The target is an acylphosphatase from unclassified Candidatus Riflebacteria.

Target sequence: MAENELIRIRLLVRGRVQGVGFRRFVWRVAQSLPIGGWVKNQPEGSVEIEACGAIGHIGHFISDVRAGSFLSRVDEIEELRREKLNQMPDAVFEIR

Starting minibinder: RRRRRRRRREEAEEFYRIRRRWTRRLGEREYRLALSIIALVEEAAEEFGLSRREARRYFRELLRDFSPEERRDFFSLYLEYEAIEERFRRQ

Co-folded model of the target and the binder:
């Protein structure tokens, strides 16, 4: 896909990612990129993310998430689904 | 509705400018580190009801083993984020 193409991607992040400021870190990273979506803790200890934006920006976002935050450890990022978008949704990135 | 969307866009543009400027100054790795410490302090402030002064103090305490230059740069970045949050806080 071209780097300008818009996508919606769903990710599941595993590791030491709850209770360590990770969701807020993801939210802060997202604010510095032209992306929308959300981040949410899952009951089993993982963090689920939805991100919408240009593929190039989504790639940068995923790179930052994989690097992790000060106290976190990202062991795995699983792509749950991906779909092409025709236009950017009018949504800010939220913590859920 | 239209005013809120425009205001959200304006806020996002401020964060884009901060990321570009500070990434150039610090590099991506150091910017990410600073951002993660900011996020940690913000989470603690919310959980424990910290005042602005208390949150700033906690931020500085987390940096006690960093170089003087890193402490100055990271705190400056924290203050910029704080200022944007205050500027665009609820209507």
């Amino acid at each position: 896909m071209a780097e300008n193409e818009l996508i919606r991607i769903r990710l599941l992040v595993r590791g030491r990612v709850q209770g360590v400021g990770f969701r807020r870190f993801v939210w802060r990273v997202a604010q510095s990129l032209p992306i929308g979506g959300w981040v949410k803790n899952q009951p089993e200890g993982s963090v689920e993310i939805e991100a919408c934006g240009a593929i190039g920006h989504i790639g940068h976002f995923i790179s930052d998430v994989r690097a992790g935050s000060f106290l976190s450890r990202v062991d795995e990022i699983e792509e749950l689904r991906r779909e092409k978008l025709n236009q950017m949704p009018d949504a800010v990135f939220e913590i859920r | 509705r239209r005013r809120r969307r425009r205001r959200r866009r304006e806020e996002a543009e401020e964060f884009y400018r901060i990321r570009r400027r500070w990434t150039r100054r610090l590099g991506e790795r150091e910017y990410r580190l600073a951002l993660s410490i900011i996020a940690l302090v913000e989470e603690a402030a919310e959980e424990f009801g910290l005042s602005r002064r208390e949150a700033r103090r906690y931020f500085r305490e987390l940096l006690r083993d960093f170089s003087p230059e890193e402490r100055r740069d990271f705190f400056s970045l924290y203050l910029e984020y704080e200022a944007i949050e205050e500027r665009f806080r609820r209507q």

Every structure and outcome here is computational, so a prediction decides each verdict and nothing has been measured.

Problem: What does E42D, in the binder's second helix, do to the starting design?

Solution: It is predicted to be very harmful. Glu42 lies against target Arg24 and forms salt bridges with both Arg24 and Arg28, whereas the mutant cannot be placed reliably on the target. Aspartate keeps the charge but is one carbon shorter, so reach probably matters here.

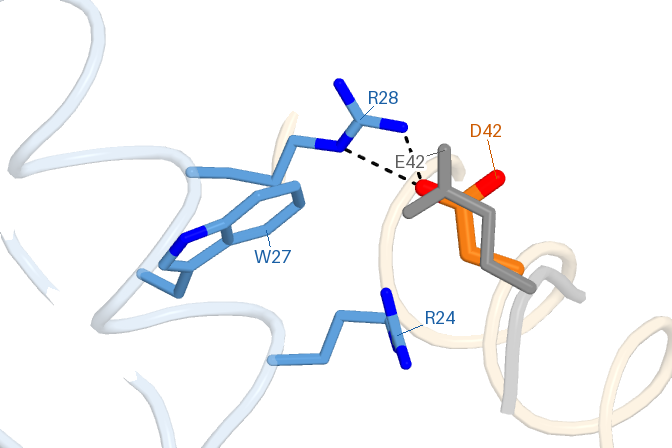
E42D with target Arg24, Trp27 and Arg28, showing the old side chain in gray, the new one in orange and the target's residues in blue. Throughout, dashed lines are the polar contacts of just the one model drawn; the text goes by what most predictions agree on, which may be fewer bonds.

Problem: How does S36G, in the same helix, fare?

Solution: The mutation is predicted to be harmless. Ser36 contacts target Phe25, Ser69 and Phe70 and hydrogen-bonds to the Phe70 backbone, while glycine only grazes all three. Binder Leu40 gains a contact with Phe70, which may compensate. With no net gain, the working design keeps serine.

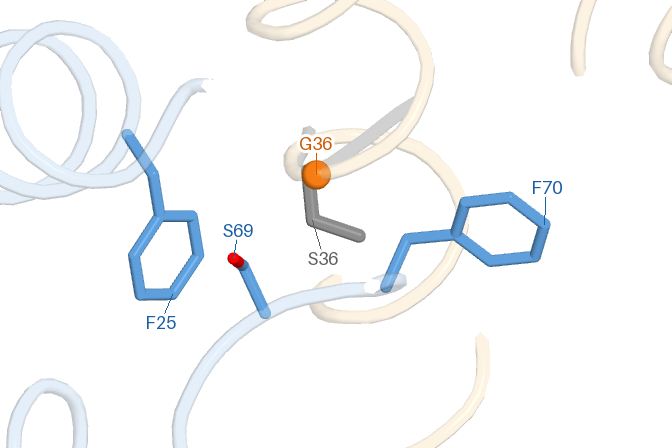
S36G with target Phe25, Ser69 and Phe70.

Problem: What about Y81Q, in the fourth helix?

Solution: This mutant is a poorer predicted binder. Tyr81 rests against target Arg28, and with glutamine the modelled complex becomes uncertain. A flexible, polar side chain may be a poor substitute for the ring's hydrophobic surface. Tyrosine stays.

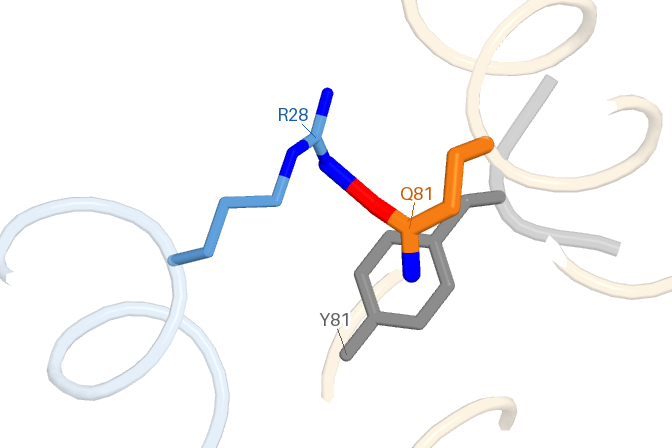
Y81Q with target Arg28.

Problem: Does Y16R, in the first helix, make a difference?

Solution: Predicted binding is about the same. Tyr16 covers target Ser32, Leu33 and Pro34, but arginine touches only Ser32. The ring's contacts with the loop residues Leu33 and Pro34 therefore seem dispensable. The mutation is not carried forward.

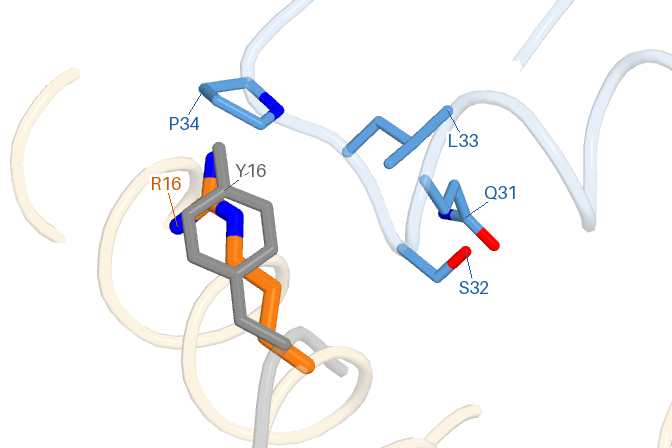
Y16R with target Gln31, Ser32, Leu33 and Pro34.

Problem: What happens with L40M, in the second helix?

Solution: The mutant is predicted to bind far worse. Leu40 sits against Leu71 in a target loop, and methionine leaves no dependable binding arrangement. Both side chains are hydrophobic, which suggests that leucine's compact, branched shape is what suits this spot. Leucine is retained.

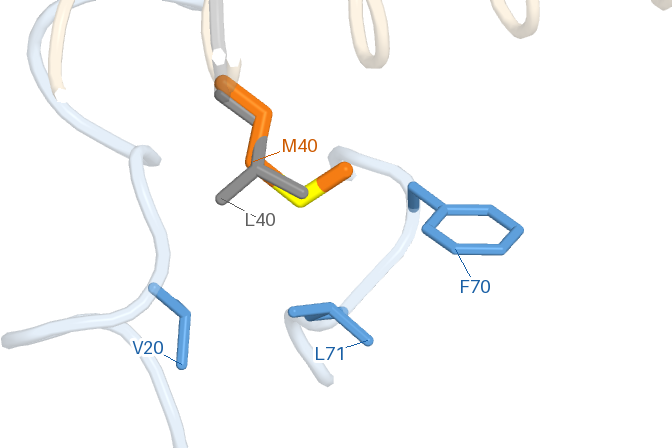
L40M with target Val20, Phe70 and Leu71.

Problem: Returning to binder position 42, what does E42W do?

Solution: It is computed to be strongly unfavorable, and the working design keeps Glu42. Tryptophan could in principle stack against an arginine, but it cannot replace the salt bridges to target Arg24 and Arg28, and no convincing complex emerges. Together with E42D, this suggests that the site needs both glutamate's charge and its length.

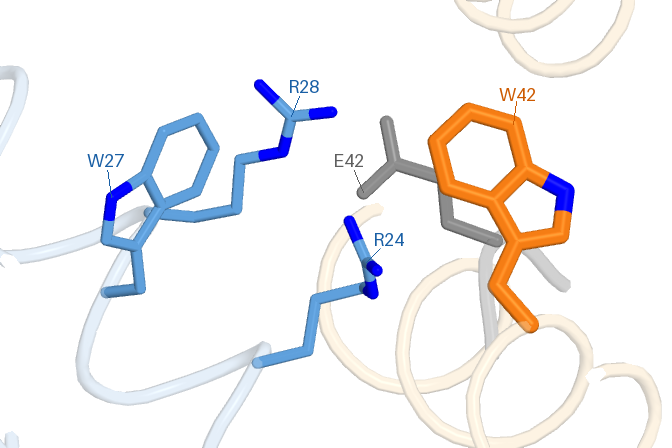
E42W with target Arg24, Trp27 and Arg28.

Problem: One residue along, how does E43S fare?

Solution: This mutant is a better predicted binder and becomes the working design. Glu43 hydrogen-bonds to the backbone of target Gly21, whereas serine only brushes Gly21 and Arg24. The contacts alone do not explain the gain, though a small, neutral residue may be easier to accommodate beside this loop.

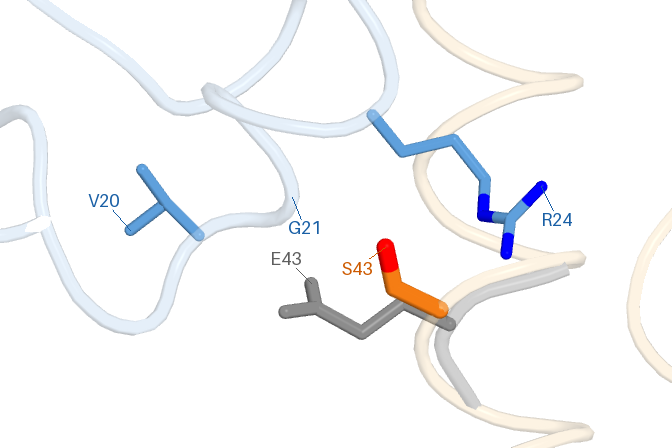
E43S with target Val20, Gly21 and Arg24.

Problem: What follows from A39V, a turn earlier in that helix?

Solution: Valine is predicted to be very harmful. Ala39 nestles against Arg24 and Phe25 on a target helix, and the mutant has no well-defined position on the target. The two helices probably approach too closely to admit two extra methyl groups, so alanine stays.

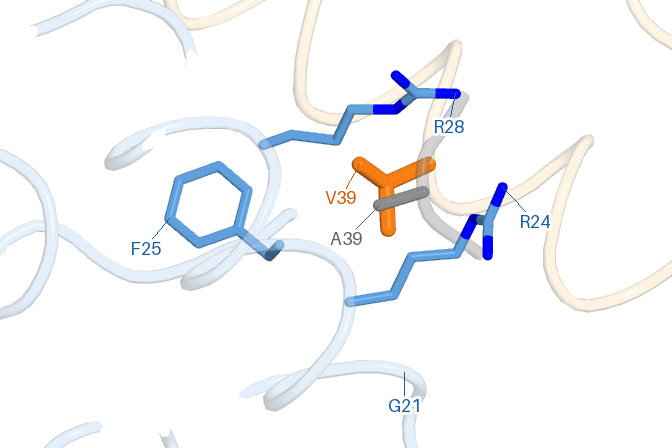
A39V with target Gly21, Arg24, Phe25 and Arg28.

Problem: And L35F, another turn back?

Solution: The result is a much poorer predicted binder. Leu35 fits against target Arg28 and Val29, but with phenylalanine the model cannot settle on a complex. The larger, rigid ring may not fit the space that leucine fills, and it is not adopted.

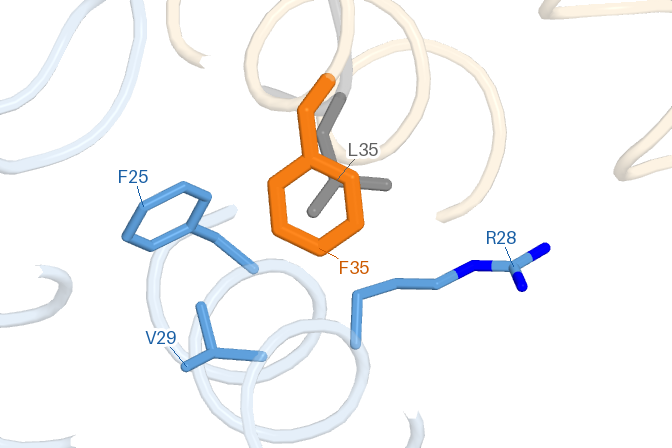
L35F with target Phe25, Arg28 and Val29.

Problem: What is the effect of R1K, at the binder's N-terminus?

Solution: It is computed to be neutral. Neither arginine nor lysine makes a lasting contact with the target from this position, and the charge is unchanged. Arg1 remains.

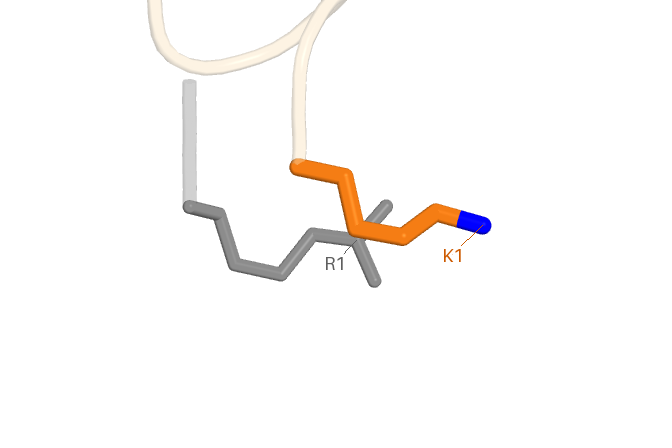
R1K, with no target residue close enough to be drawn.

Problem: How does L33A, in the binder's second helix, turn out?

Solution: The mutant is predicted to bind worse, so leucine stays. Binder Leu33 leans on target Phe70, which alanine no longer reaches, and binder Arg19 also loses a hydrogen bond to target His60. Reduced hydrophobic cover for the Phe70 ring is a likely cause, although the lost bond may contribute.

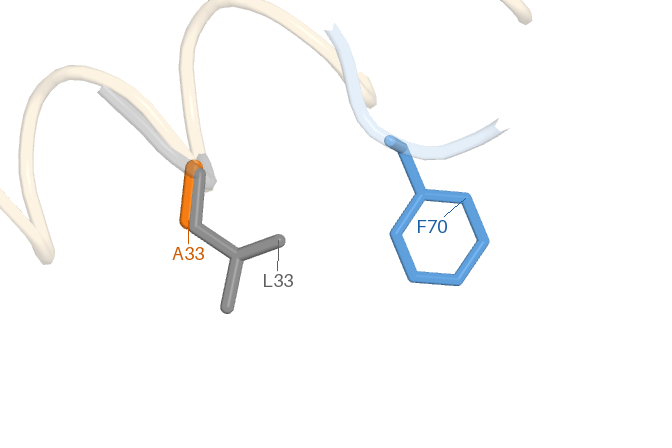
L33A with target Phe70.

Problem: Back in the fourth helix, what does Y81I do?

Solution: Isoleucine is predicted to be helpful and joins the working design. It makes only glancing contact with target Arg28, less than tyrosine does, so direct contact does not account for the improvement. Given the result with glutamine, hydrophobic character and shape may matter more here than an aromatic ring.

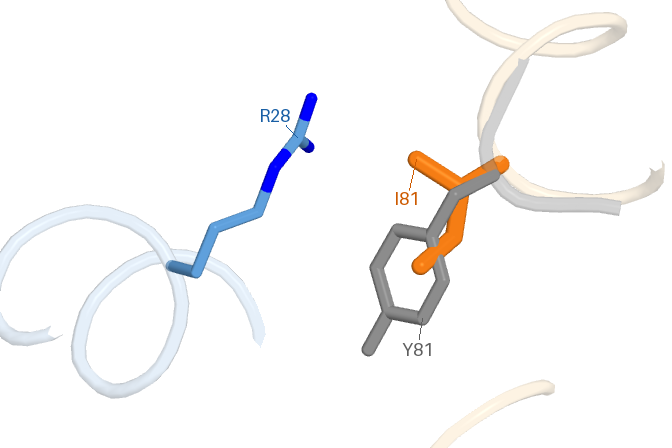
Y81I with target Arg28.

Problem: What about I81V at the same position?

Solution: This is computed to be unfavorable, and Ile81 stays. Both residues just skim target Arg28, so the contacts do not distinguish them. Isoleucine's extra carbon may give a better local fit, making it a useful size between valine and tyrosine.

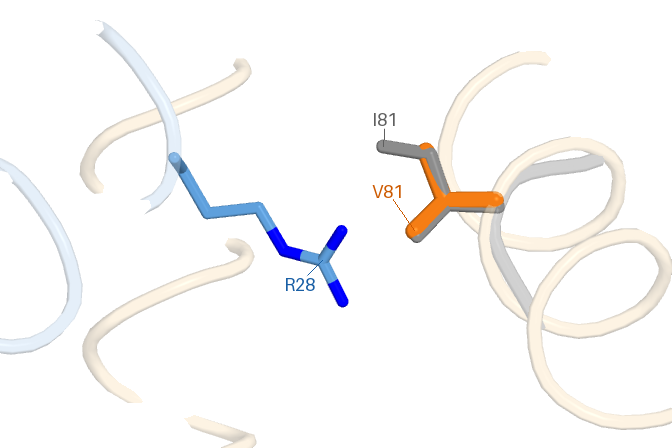
I81V with target Arg28.

Problem: How does A12K, in the first helix, fare?

Solution: The mutant is predicted to bind better and becomes the working design. Ala12 hardly reaches target Gln31. Lysine lies along Gln31 and Ala91 and hydrogen-bonds to the target backbone at Ala30, Leu33, Ile35 and Ala91. Backbone carbonyls are often free where a helix ends, as the target's does here, and lysine's positive tip is a natural partner for them.

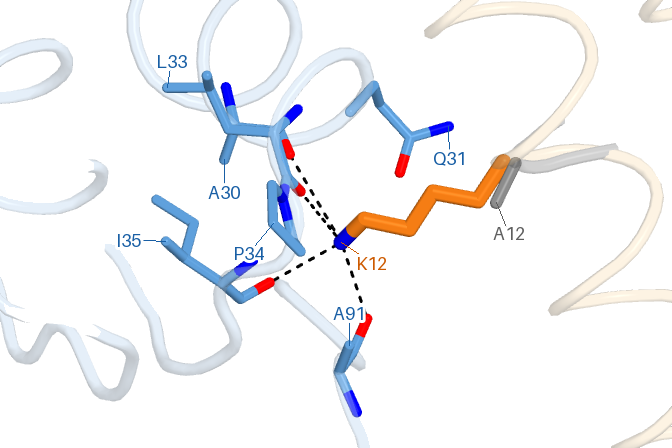
A12K with target Ala30, Gln31, Leu33, Pro34, Ile35 and Ala91.

Problem: What does E85D, in the fourth helix, bring?

Solution: The mutation is computed to be favorable and is carried forward. Glutamate and aspartate both form a salt bridge with target Arg28, so no new contact explains the gain. The shorter side chain may hold that bridge with less flexibility to give up. The same swap is predicted to be very harmful at binder position 42, so the preferred acid depends on the site.

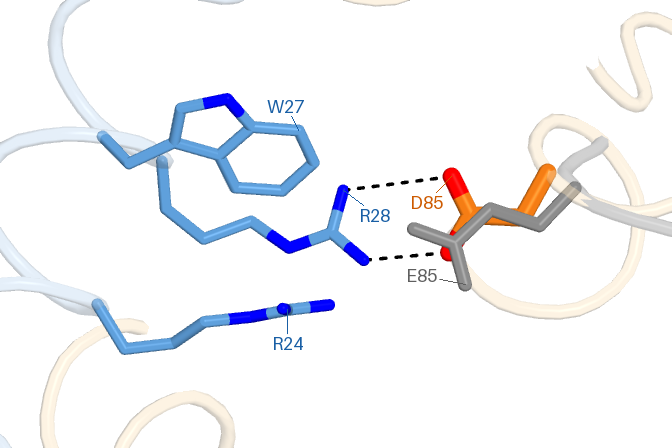
E85D with target Arg24, Trp27 and Arg28.

Problem: What happens with F15E, in the first helix?

Solution: It yields a poorer predicted binder, and Phe15 is kept. The ring lies over target Gln31 and Ser32. Glutamate keeps the Gln31 contact and adds a salt bridge to target Arg28, but loses Ser32. Since Arg28 already has acidic partners, another may be worth less than the ring's broad packing.

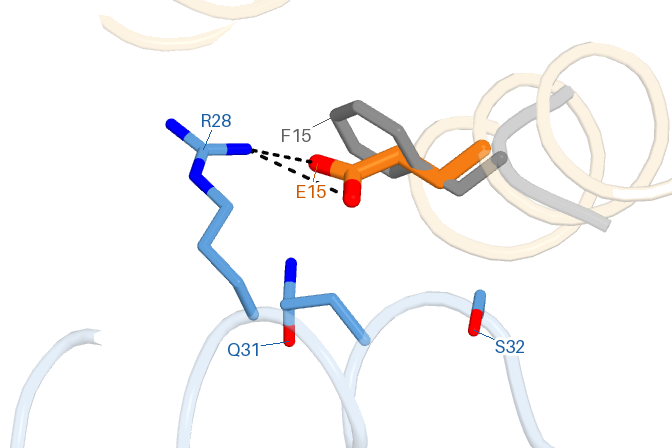
F15E with target Arg28, Gln31 and Ser32.

Problem: Does R5A, near the start of that helix, change anything?

Solution: The mutation is predicted to be harmless, but brings no benefit and is left out. Arg5 forms a salt bridge with target Asp90, while alanine makes no persistent contact. This bridge to a target loop may be too exposed to water to contribute much.

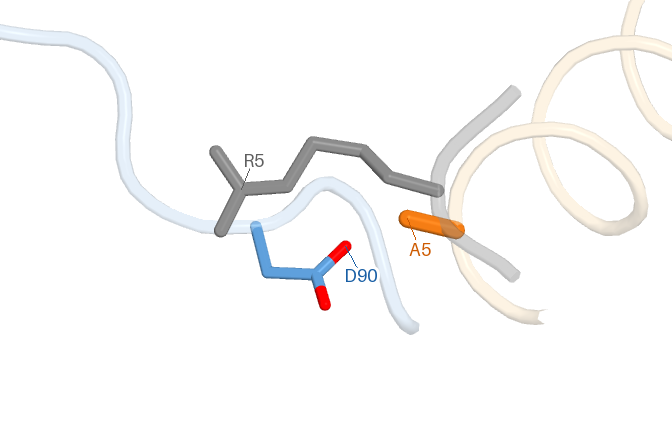
R5A with target Asp90.

Problem: How does R32H, in the binder's second helix, fare?

Solution: Predicted binding is essentially unchanged. Binder Arg32 contacts target Asp64 and Ala67 and forms a salt bridge with Asp64. Histidine instead touches target Phe25 and Asp64 and hydrogen-bonds to the latter, which appears to be an even trade. The working design keeps arginine.

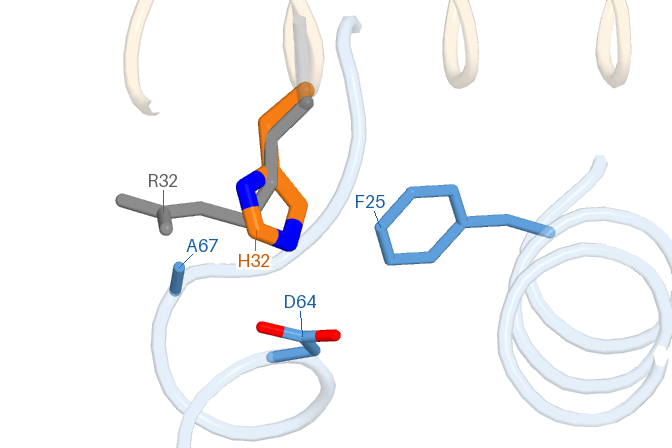
R32H with target Phe25, Asp64 and Ala67.

The best design overall carries A12K/E43S/Y81I/E85D. It is predicted to bind far better than the starting design, and its interface is modelled with confidence.

Final sequence: RRRRRRRRREEKEEFYRIRRRWTRRLGEREYRLALSIIALVESAAEEFGLSRREARRYFRELLRDFSPEERRDFFSLYLEIEAIDERFRRQ

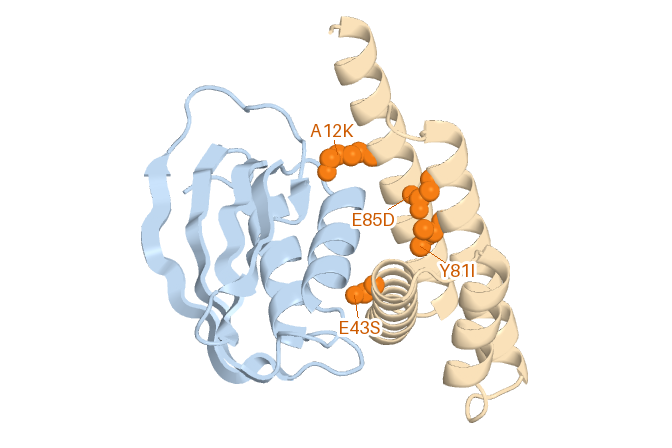
The whole final complex, with the target in pale blue, the binder in pale orange and the side chains that differ from the start as orange spheres.

For this target, the predictions favor a closely fitted second helix on the binder. Leu35 and a small Ala39 meet the target helix bearing Arg24, Phe25, Arg28 and Val29, while binder Leu33 and Leu40 cover the target's Phe70 and Leu71. They also favor acids of the right length for the target's arginines: glutamate at binder position 42 for Arg24 and Arg28, and aspartate at 85 for Arg28.

Around this core, the preferred binder residues are a lysine at 12 to reach the target backbone, a phenylalanine at 15 over Gln31 and Ser32, a small serine at 43 and a hydrophobic isoleucine at 81. Binder positions 1, 5, 16, 32 and 36 tolerate the substitutions tried.

The predictions argue against adding bulk at binder positions 35 or 39, replacing the branched leucine at 40, shortening or removing the acid at 42, and trimming the hydrophobic side chains at 33 or 81. They also discourage a polar glutamine at 81, or trading the ring at 15 for an extra salt bridge.